# Minibinder design against an Actinomycetes monooxygenase family protein

A lysine stood out at this site, projecting from an alanine-rich helix next to a hydrophobic pocket, with a pair of arginines on another helix nearby. The target was an antibiotic biosynthesis monooxygenase family protein from Actinomycetes.

Target sequence: MSYVSITELSFPAGAEAEIEQRFAARKKAVDTAPGFESFELLRPAKDADTYLVITRWRSAEDLHAWLDATAEAHAAKAQAAKESGSGMAVTPREYEPVEL

Starting minibinder (94 residues): GKKLSEKEIFELAKKKHKEHFKGVDEKDLDLDDEKNLKKFIKIAKKVFKNNPEALKFSKIMEKLADLEPWDFEFDILLIRFMFILEKALKELLQ

Folding the sequences together gives this model.
Amino acid sequence: MSYVSITELSFPAGAEAEIEQRFAARKKAVDTAPGFESFELLRPAKDADTYLVITRWRSAEDLHAWLDATAEAHAAKAQAAKESGSGMAVTPREYEPVEL
Amino acid sequence: GKKLSEKEIFELAKKKHKEHFKGVDEKDLDLDDEKNLKKFIKIAKKVFKNNPEALKFSKIMEKLADLEPWDFEFDILLIRFMFILEKALKELLQ
Repeated sequence: MSYVSITELSFPAGAEAEIEQRFAARKKAVDTAPGFESFELLRPAKDADTYLVITRWRSAEDLHAWLDATAEAHAAKAQAAKESGSGMAVTPREYEPVEL
Repeated sequence: GKKLSEKEIFELAKKKHKEHFKGVDEKDLDLDDEKNLKKFIKIAKKVFKNNPEALKFSKIMEKLADLEPWDFEFDILLIRFMFILEKALKELLQ
């Protein structure tokens, strides 16, 4: 059962090629985190204007352990995003799958 | 509007400020490498010293480059940094 984190990314107009190229080329540090399962980047299509980053984890505890272990870096990035001005909203939201 | 890539921004800045890029090889342009990124940031601080926004963000990126992990959040900020440098470069080239 995967625990899901979804982060919405707002970019300045014209950033599409750069964001997709950057994500495609970059080795992701999270790939080695205990319990990490997958990473996806979704491009806006119909009736959407933001990108989504979706990560899947074995458990909530594994995600939260990763966040705790990297908290200093995350806090510094959040502060830098705030200081860089508007246009880049980075607010992860967490979800549990419903068995249907 | 048209956006310049990382490489295009770097090449144009290099043409404008040859003295600041003296001794910089093509291999030094891979900004996924920590040493190369830090070198680039130091050059950006010199080239754009008279552009407060570019200088401020260069100092922010310099601090972040020392912090691990370099994850997708870092990539988002690096993309914004390149937008700021592109704007600063256009002003410089006027």

All structures were computed, and each effect was judged by a prediction model's score for the interface, with nothing measured in a lab.

At the start, that lysine, target Lys77, met the binder loop carrying Pro69 and Asp71. Binder helix 4 placed Phe72 and Ile76 in the pocket and Asp75 against target Arg22 and Arg26, while binder helix 3 lay along the alanine-rich helix. Each mutant was made from the incumbent, the best design up to that point.

1. I76A was predicted to be tolerated, and the starting design remained the incumbent. In binder helix 4, Ile76 had rested against target Leu9, Phe11 and Met88; alanine kept the first two but lost Met88. Binder Trp70 and Asp75 picked up contacts with target Arg26 and Phe23, respectively, which may have offset the smaller side chain.

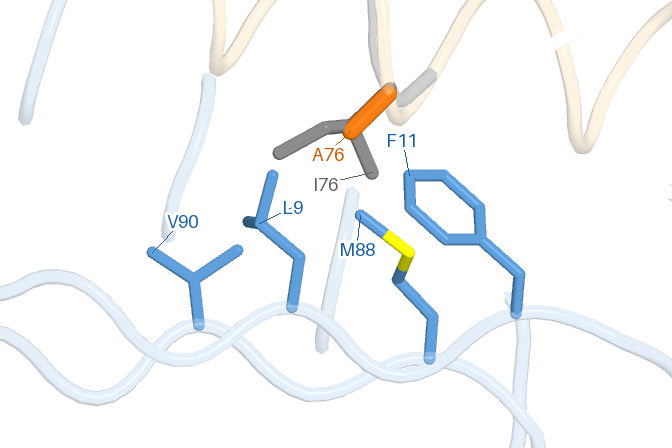
I76A beside target Leu9, Phe11, Met88 and Val90, with the old side chain gray, the new one orange and target residues blue. Each close-up shows one of several predicted models, with close polar atoms joined by dashes; the text goes by what most predictions agree on, which may be fewer bonds.

2. With F57E, the design was far less likely to bind, by the model. Phe57 in binder helix 3 had lain against target Ser84, and the mutant could not be placed reliably on the target. A negative charge may have been a poor fit at this packed position.

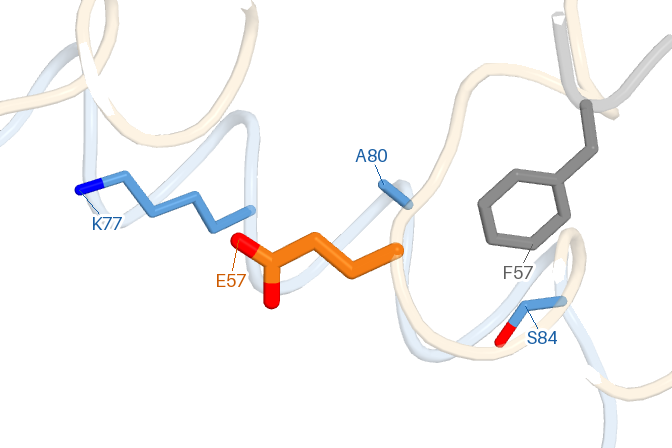
F57E overlaid on the earlier pose, with target Lys77, Ala80 and Ser84.

3. E6Y came out about level with the incumbent by the score and was not kept. Glu6 in binder helix 1 had formed a salt bridge with target Arg22 while sitting near the like charge of target Glu18. Tyrosine made no consistent contact, though binder Lys3 gained a hydrogen bond to the backbone of target Gly14. Losing an attraction and a repulsion together may have evened out.

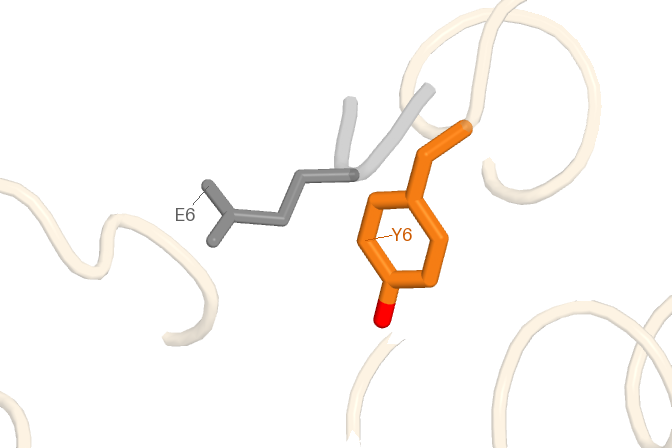
E6Y with the old binder overlaid on the new pose and no target residue near enough to draw.

4. Together, F57Q, L64V and E73H left the design about as likely to bind, by the model, so the incumbent stayed. In binder helix 3, Gln57 still touched target Ser84 and added a hydrogen bond to its backbone, while Val64 kept target Lys77 but lost Ala76. In binder helix 4, His73 leaned on target His74 and Val90, where glutamate had hydrogen-bonded to His74 and touched Lys77. New polar contacts with target Glu83 may have balanced lost packing against target Arg22 and Phe39.

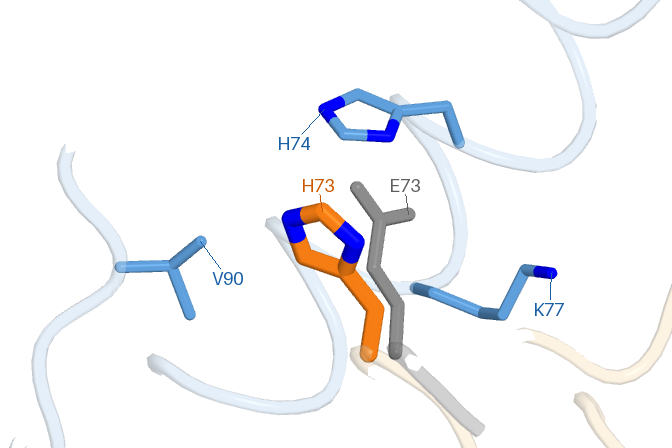
E73H with target His74, Lys77 and Val90.

5. The pair L31S and E68R was inferior by the score. Both binder loop residues had been peripheral, Leu31 grazing target Arg22 and Glu68 grazing target Ala73. The mutant had no dependable pose, and such faint contacts did not explain the decline.

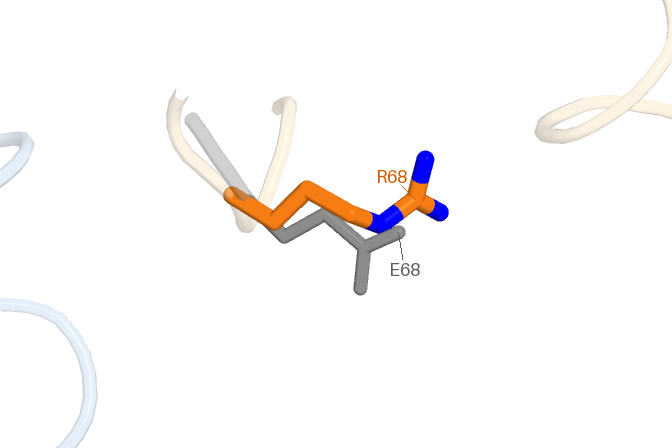
E68R, with no target residue within drawing range.

6. Combining P69D with D75M was predicted to be damaging. Binder Pro69 had nestled against target Ala29, Trp66 and Thr70, with a backbone hydrogen bond to Lys77, and binder Asp75 had formed a salt bridge with target Arg26. The new pose was uncertain. Either a charge in the proline's largely nonpolar niche or the loss of the bridge could have been responsible.

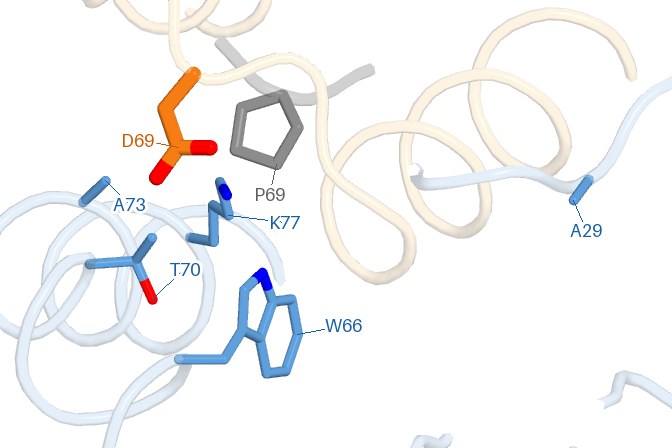
P69D among target Ala29, Trp66, Thr70, Ala73 and Lys77.

7. The mutant carrying D32Y and D71A was less likely to bind, by the model. These binder loop aspartates had paired with target Arg22 and Lys77, respectively. Removing two acids from opposite basic residues plausibly hurt, but no reliable complex emerged, and this mutant could not separate the two replacements.

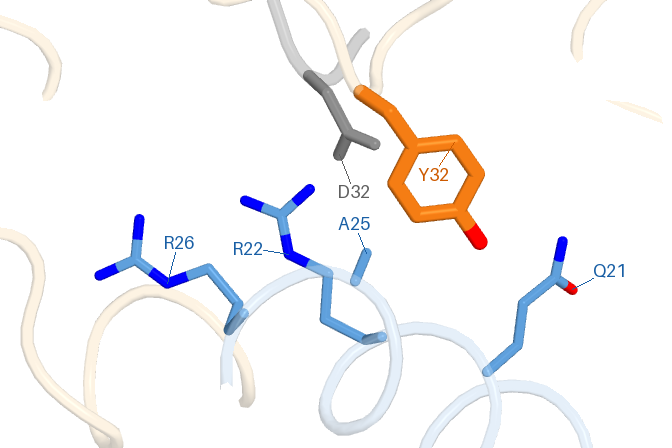
D32Y near target Gln21, Arg22, Ala25 and Arg26.

8. F57Q, L64V and L67I gave a design that was superior by the score and became the incumbent. Binder loop residue 67, which as leucine had touched target Ala73, now also reached target Ala76 and Lys77. Binder Gln57 again hydrogen-bonded to the backbone of target Ser84, while Val64 gave up its packing and only brushed target Ala80. Comparison with mutant 4 suggested that isoleucine fitted the alanine-rich helix well, but that mutant also carried E73H, so L67I was not isolated.

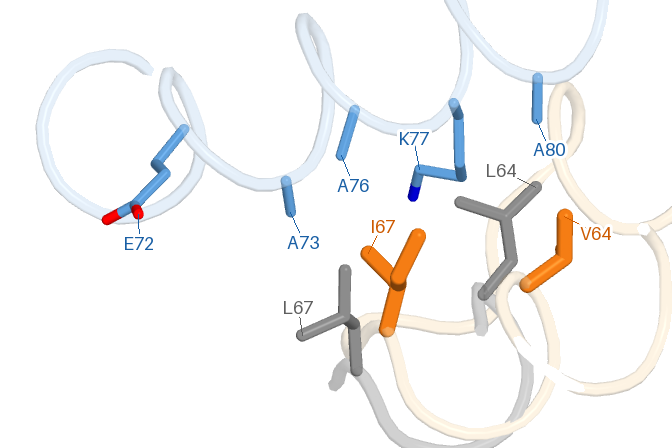
L67I and L64V along target Glu72, Ala73, Ala76, Lys77 and Ala80.

9. The score was essentially unchanged by E6S, which was not carried forward. In this incumbent, binder Glu6 merely sat near the like charge of target Glu18, which serine scarcely reached. As with tyrosine, the position appeared to contribute little.

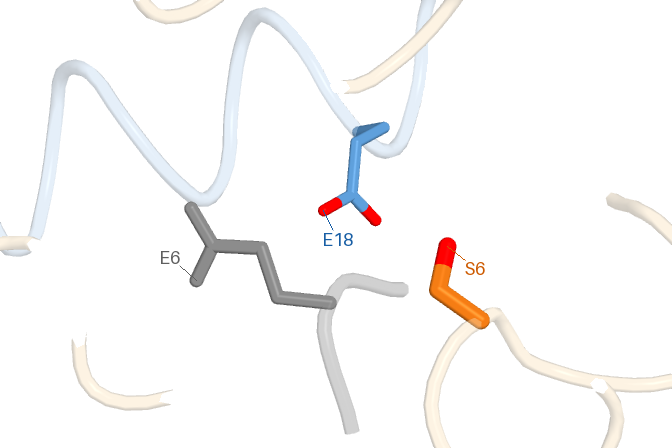
E6S beside target Glu18, with the old binder overlaid on the new pose.

10. E73H with L77I was predicted to be advantageous, and both passed into the incumbent. In binder helix 4, His73 gave up glutamate's contacts with target His74 and Val90, kept Lys77, and added Ala78 and Met88. Binder Ile77 stayed on target Ala80 and Ala81 but left Lys77, which gained contacts from binder Val64, Ile67 and Asp71. The pair may have let the binder settle more closely around the lysine, though neither replacement was tested alone.

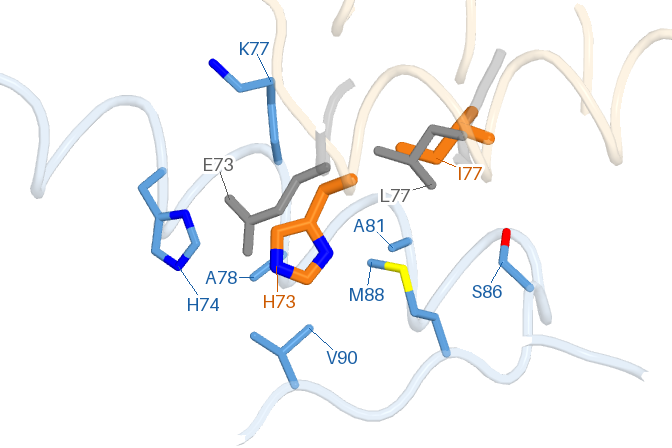
E73H and L77I with target His74, Lys77, Ala78, Ala81 and Met88.

11. On its own, D71A was far inferior by the score. Binder Asp71 had both lain against target Lys77 and formed a salt bridge with it, and the alanine mutant had no trustworthy placement. A methyl group cannot pair with a positive charge, so the missing bridge was a likely cause.

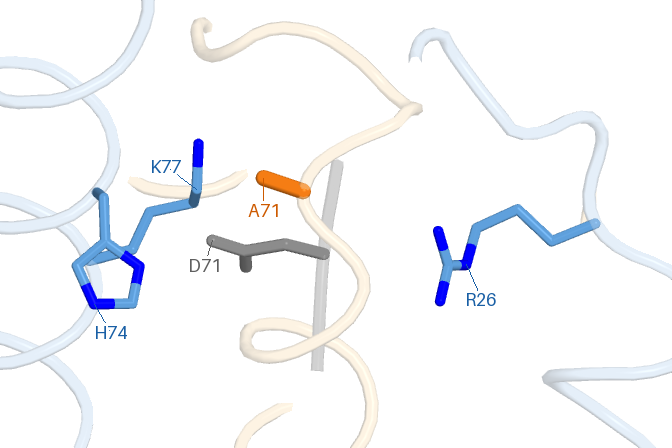
D71A overlaid on the earlier pose, with target Arg26, His74 and Lys77.

12. D71G plus I76M made binding less likely, by the model. Binder Gly71 lost the salt bridge and only skimmed target Arg26 and Lys77, and nearby binder Ile67 and Trp70 lost their backbone hydrogen bonds to the target. Binder Met76 kept target Met88 but exchanged Ile19 and Ser86 for Phe11. Given mutant 11, the missing aspartate was the likelier cause, although methionine's share was unknown.

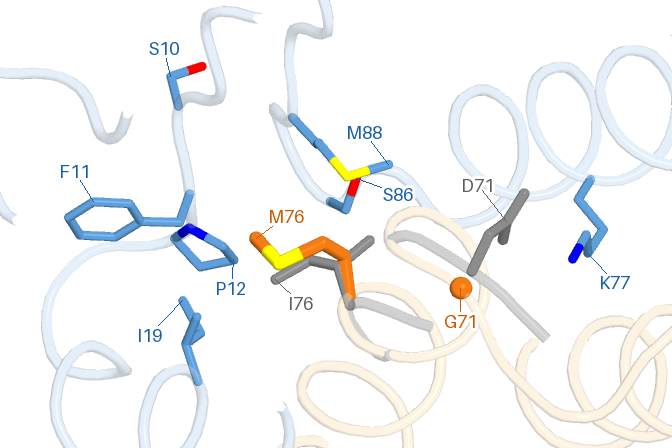
I76M and D71G with target Phe11, Ile19, Lys77, Ser86 and Met88.

13. The triple replacement K63H, H73Y and I77L was predicted to be severely damaging. Lys63 in binder helix 3 had paired with target Glu83, while binder His73 and Ile77 had covered target Lys77, Ala78, Ala80, Ala81 and Met88. The model found no convincing arrangement for the mutant. A lost salt bridge, crowding by tyrosine and the return to leucine were all possible contributors.

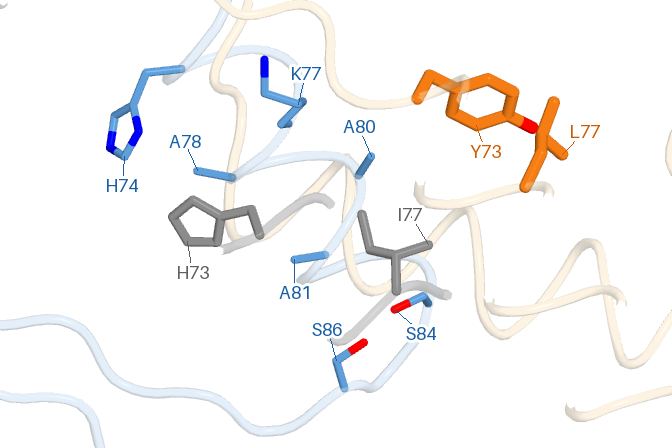
H73Y and I77L overlaid on the earlier pose, with target His74, Lys77, Ala78, Ala80 and Ala81.

14. D75G, L78V and R80L, all in binder helix 4, produced a mutant far inferior by the score. Asp75 had bridged to target Arg26, Leu78 had rested on target Arg22, and Arg80 had hydrogen-bonded to the backbone of target Ser84. The new contacts could not be resolved. Two polar side chains were removed at once, and glycine may also have destabilized the helix.

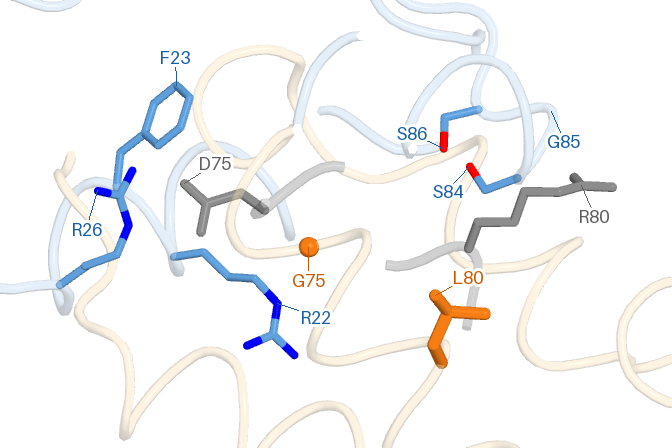
R80L and D75G overlaid on the earlier pose, with target Arg22, Arg26, Ser84 and Gly85.

15. After Q57H and F74Q, the design was much less likely to bind, by the model. Binder Gln57 had supplied a hydrogen bond to the backbone of target Ser84, and Phe74 in binder helix 4 had flanked target Lys77. Histidine may have missed that bond, or glutamine may have covered the lysine's aliphatic stem poorly; without a reliable pose, the cause stayed open.

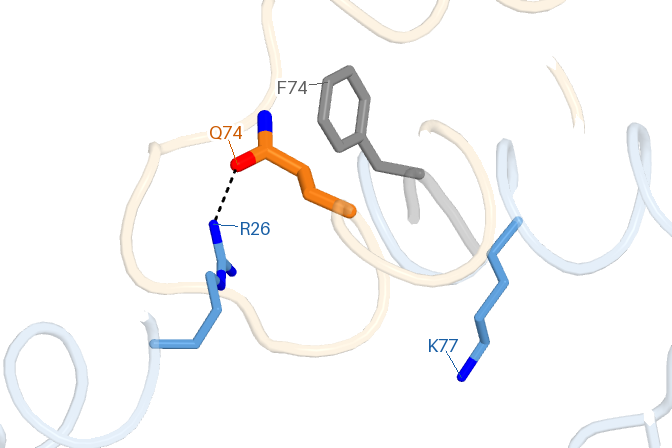
F74Q with target Arg26 and Lys77.

16. D71I was predicted to be strongly damaging. The binder again lost the carboxylate that had paired with target Lys77, and its position on the target became uncertain. A larger hydrophobic side chain apparently substituted for the charge no better than alanine had.

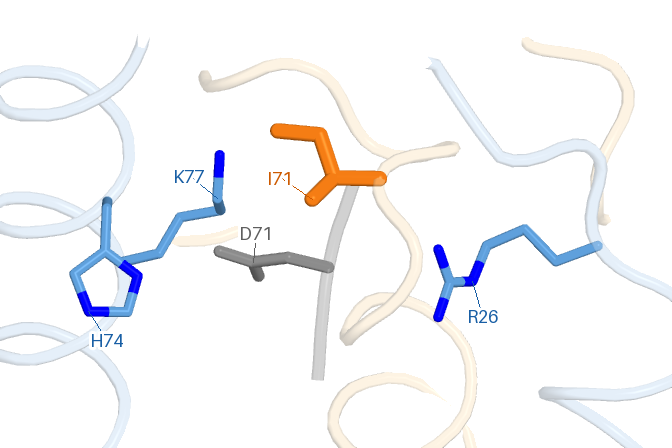
D71I overlaid on the earlier pose, with target Arg26, His74 and Lys77.

17. D32N was superior by the score, and this mutant took over as incumbent. The binder loop gave up its salt bridge to target Arg22, with asparagine making only glancing contact with Arg22, Ala25 and Arg26. Meanwhile, binder Phe72 gained contacts with target Phe11, Ile19 and Leu41. Releasing a peripheral bridge may have let the ring seat more fully in the pocket, though that link was an inference.

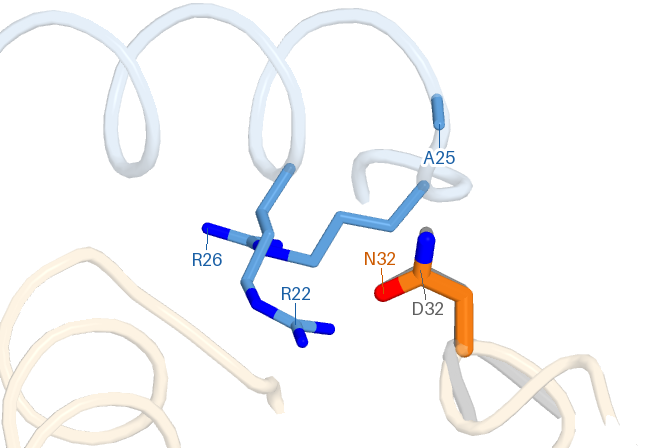
D32N near target Arg22, Ala25 and Arg26.

18. By the model, D71W was far less likely to bind than the incumbent. Binder Trp71 lay against target Trp66 and His74 instead of pairing with Lys77, and binder Phe72 lost its contacts with target Phe11, Ile19 and Leu41. The new aromatic packing, even with a few gains elsewhere, apparently could not make up for the lost bridge and the poorer pocket fit.

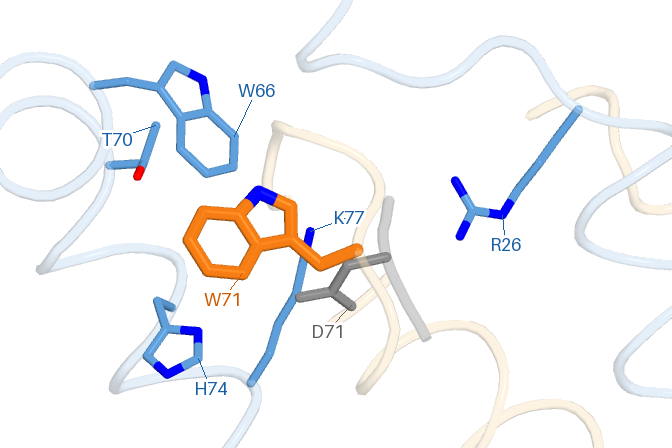
D71W among target Arg26, Trp66, Thr70, His74 and Lys77.

The best design overall was mutant 17, carrying D32N, F57Q, L64V, L67I, E73H and L77I. It was far superior to the start by the score, and its interface was predicted with confidence.

Final sequence: GKKLSEKEIFELAKKKHKEHFKGVDEKDLDLNDEKNLKKFIKIAKKVFKNNPEALKQSKIMEKVADIEPWDFHFDIILIRFMFILEKALKELLQ

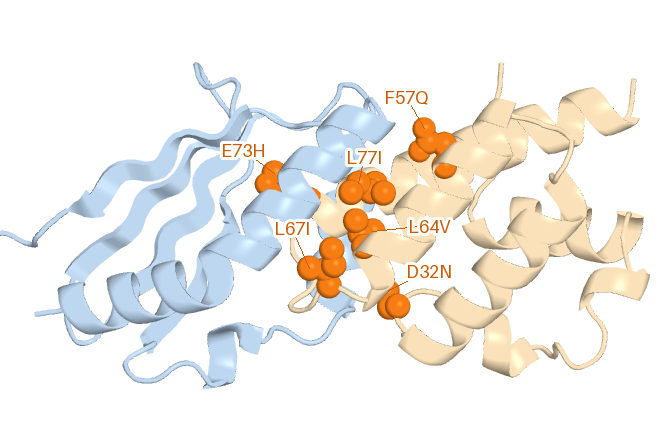
The final complex, with the target pale blue, the binder pale orange and side chains that differ from the start as orange spheres.

Against this target, the predictions most clearly favored an aspartate at binder position 71, paired with target Lys77. Alanine, isoleucine and tryptophan there were each strongly damaging in the model, and glycine appeared in an inferior double mutant. Around the lysine, the favored binder kept Pro69 against target Trp66 and covered the alanine-rich helix with Val64, Ile67, His73 and Ile77, although those four arrived in groups and earned no individual credit. Its hydrophobic Phe72, Ile76 and Ile79 occupied the pocket and its rim; positions 72 and 79 were never varied, and 76 tolerated alanine in the starting design.

At the edges, the predictions favored neutral asparagine over aspartate at binder position 32, accepted phenylalanine or glutamine at 57, and were indifferent to the replacements tried at 6. Binder Lys63, Asp75 and Arg80 made polar links to target Glu83, Arg26 and Ser84, respectively, and appeared worth keeping, as did binder Phe74, though the evidence came only from combined replacements. The clearest things to avoid were glutamate at binder position 57 and loss of the negative charge at 71.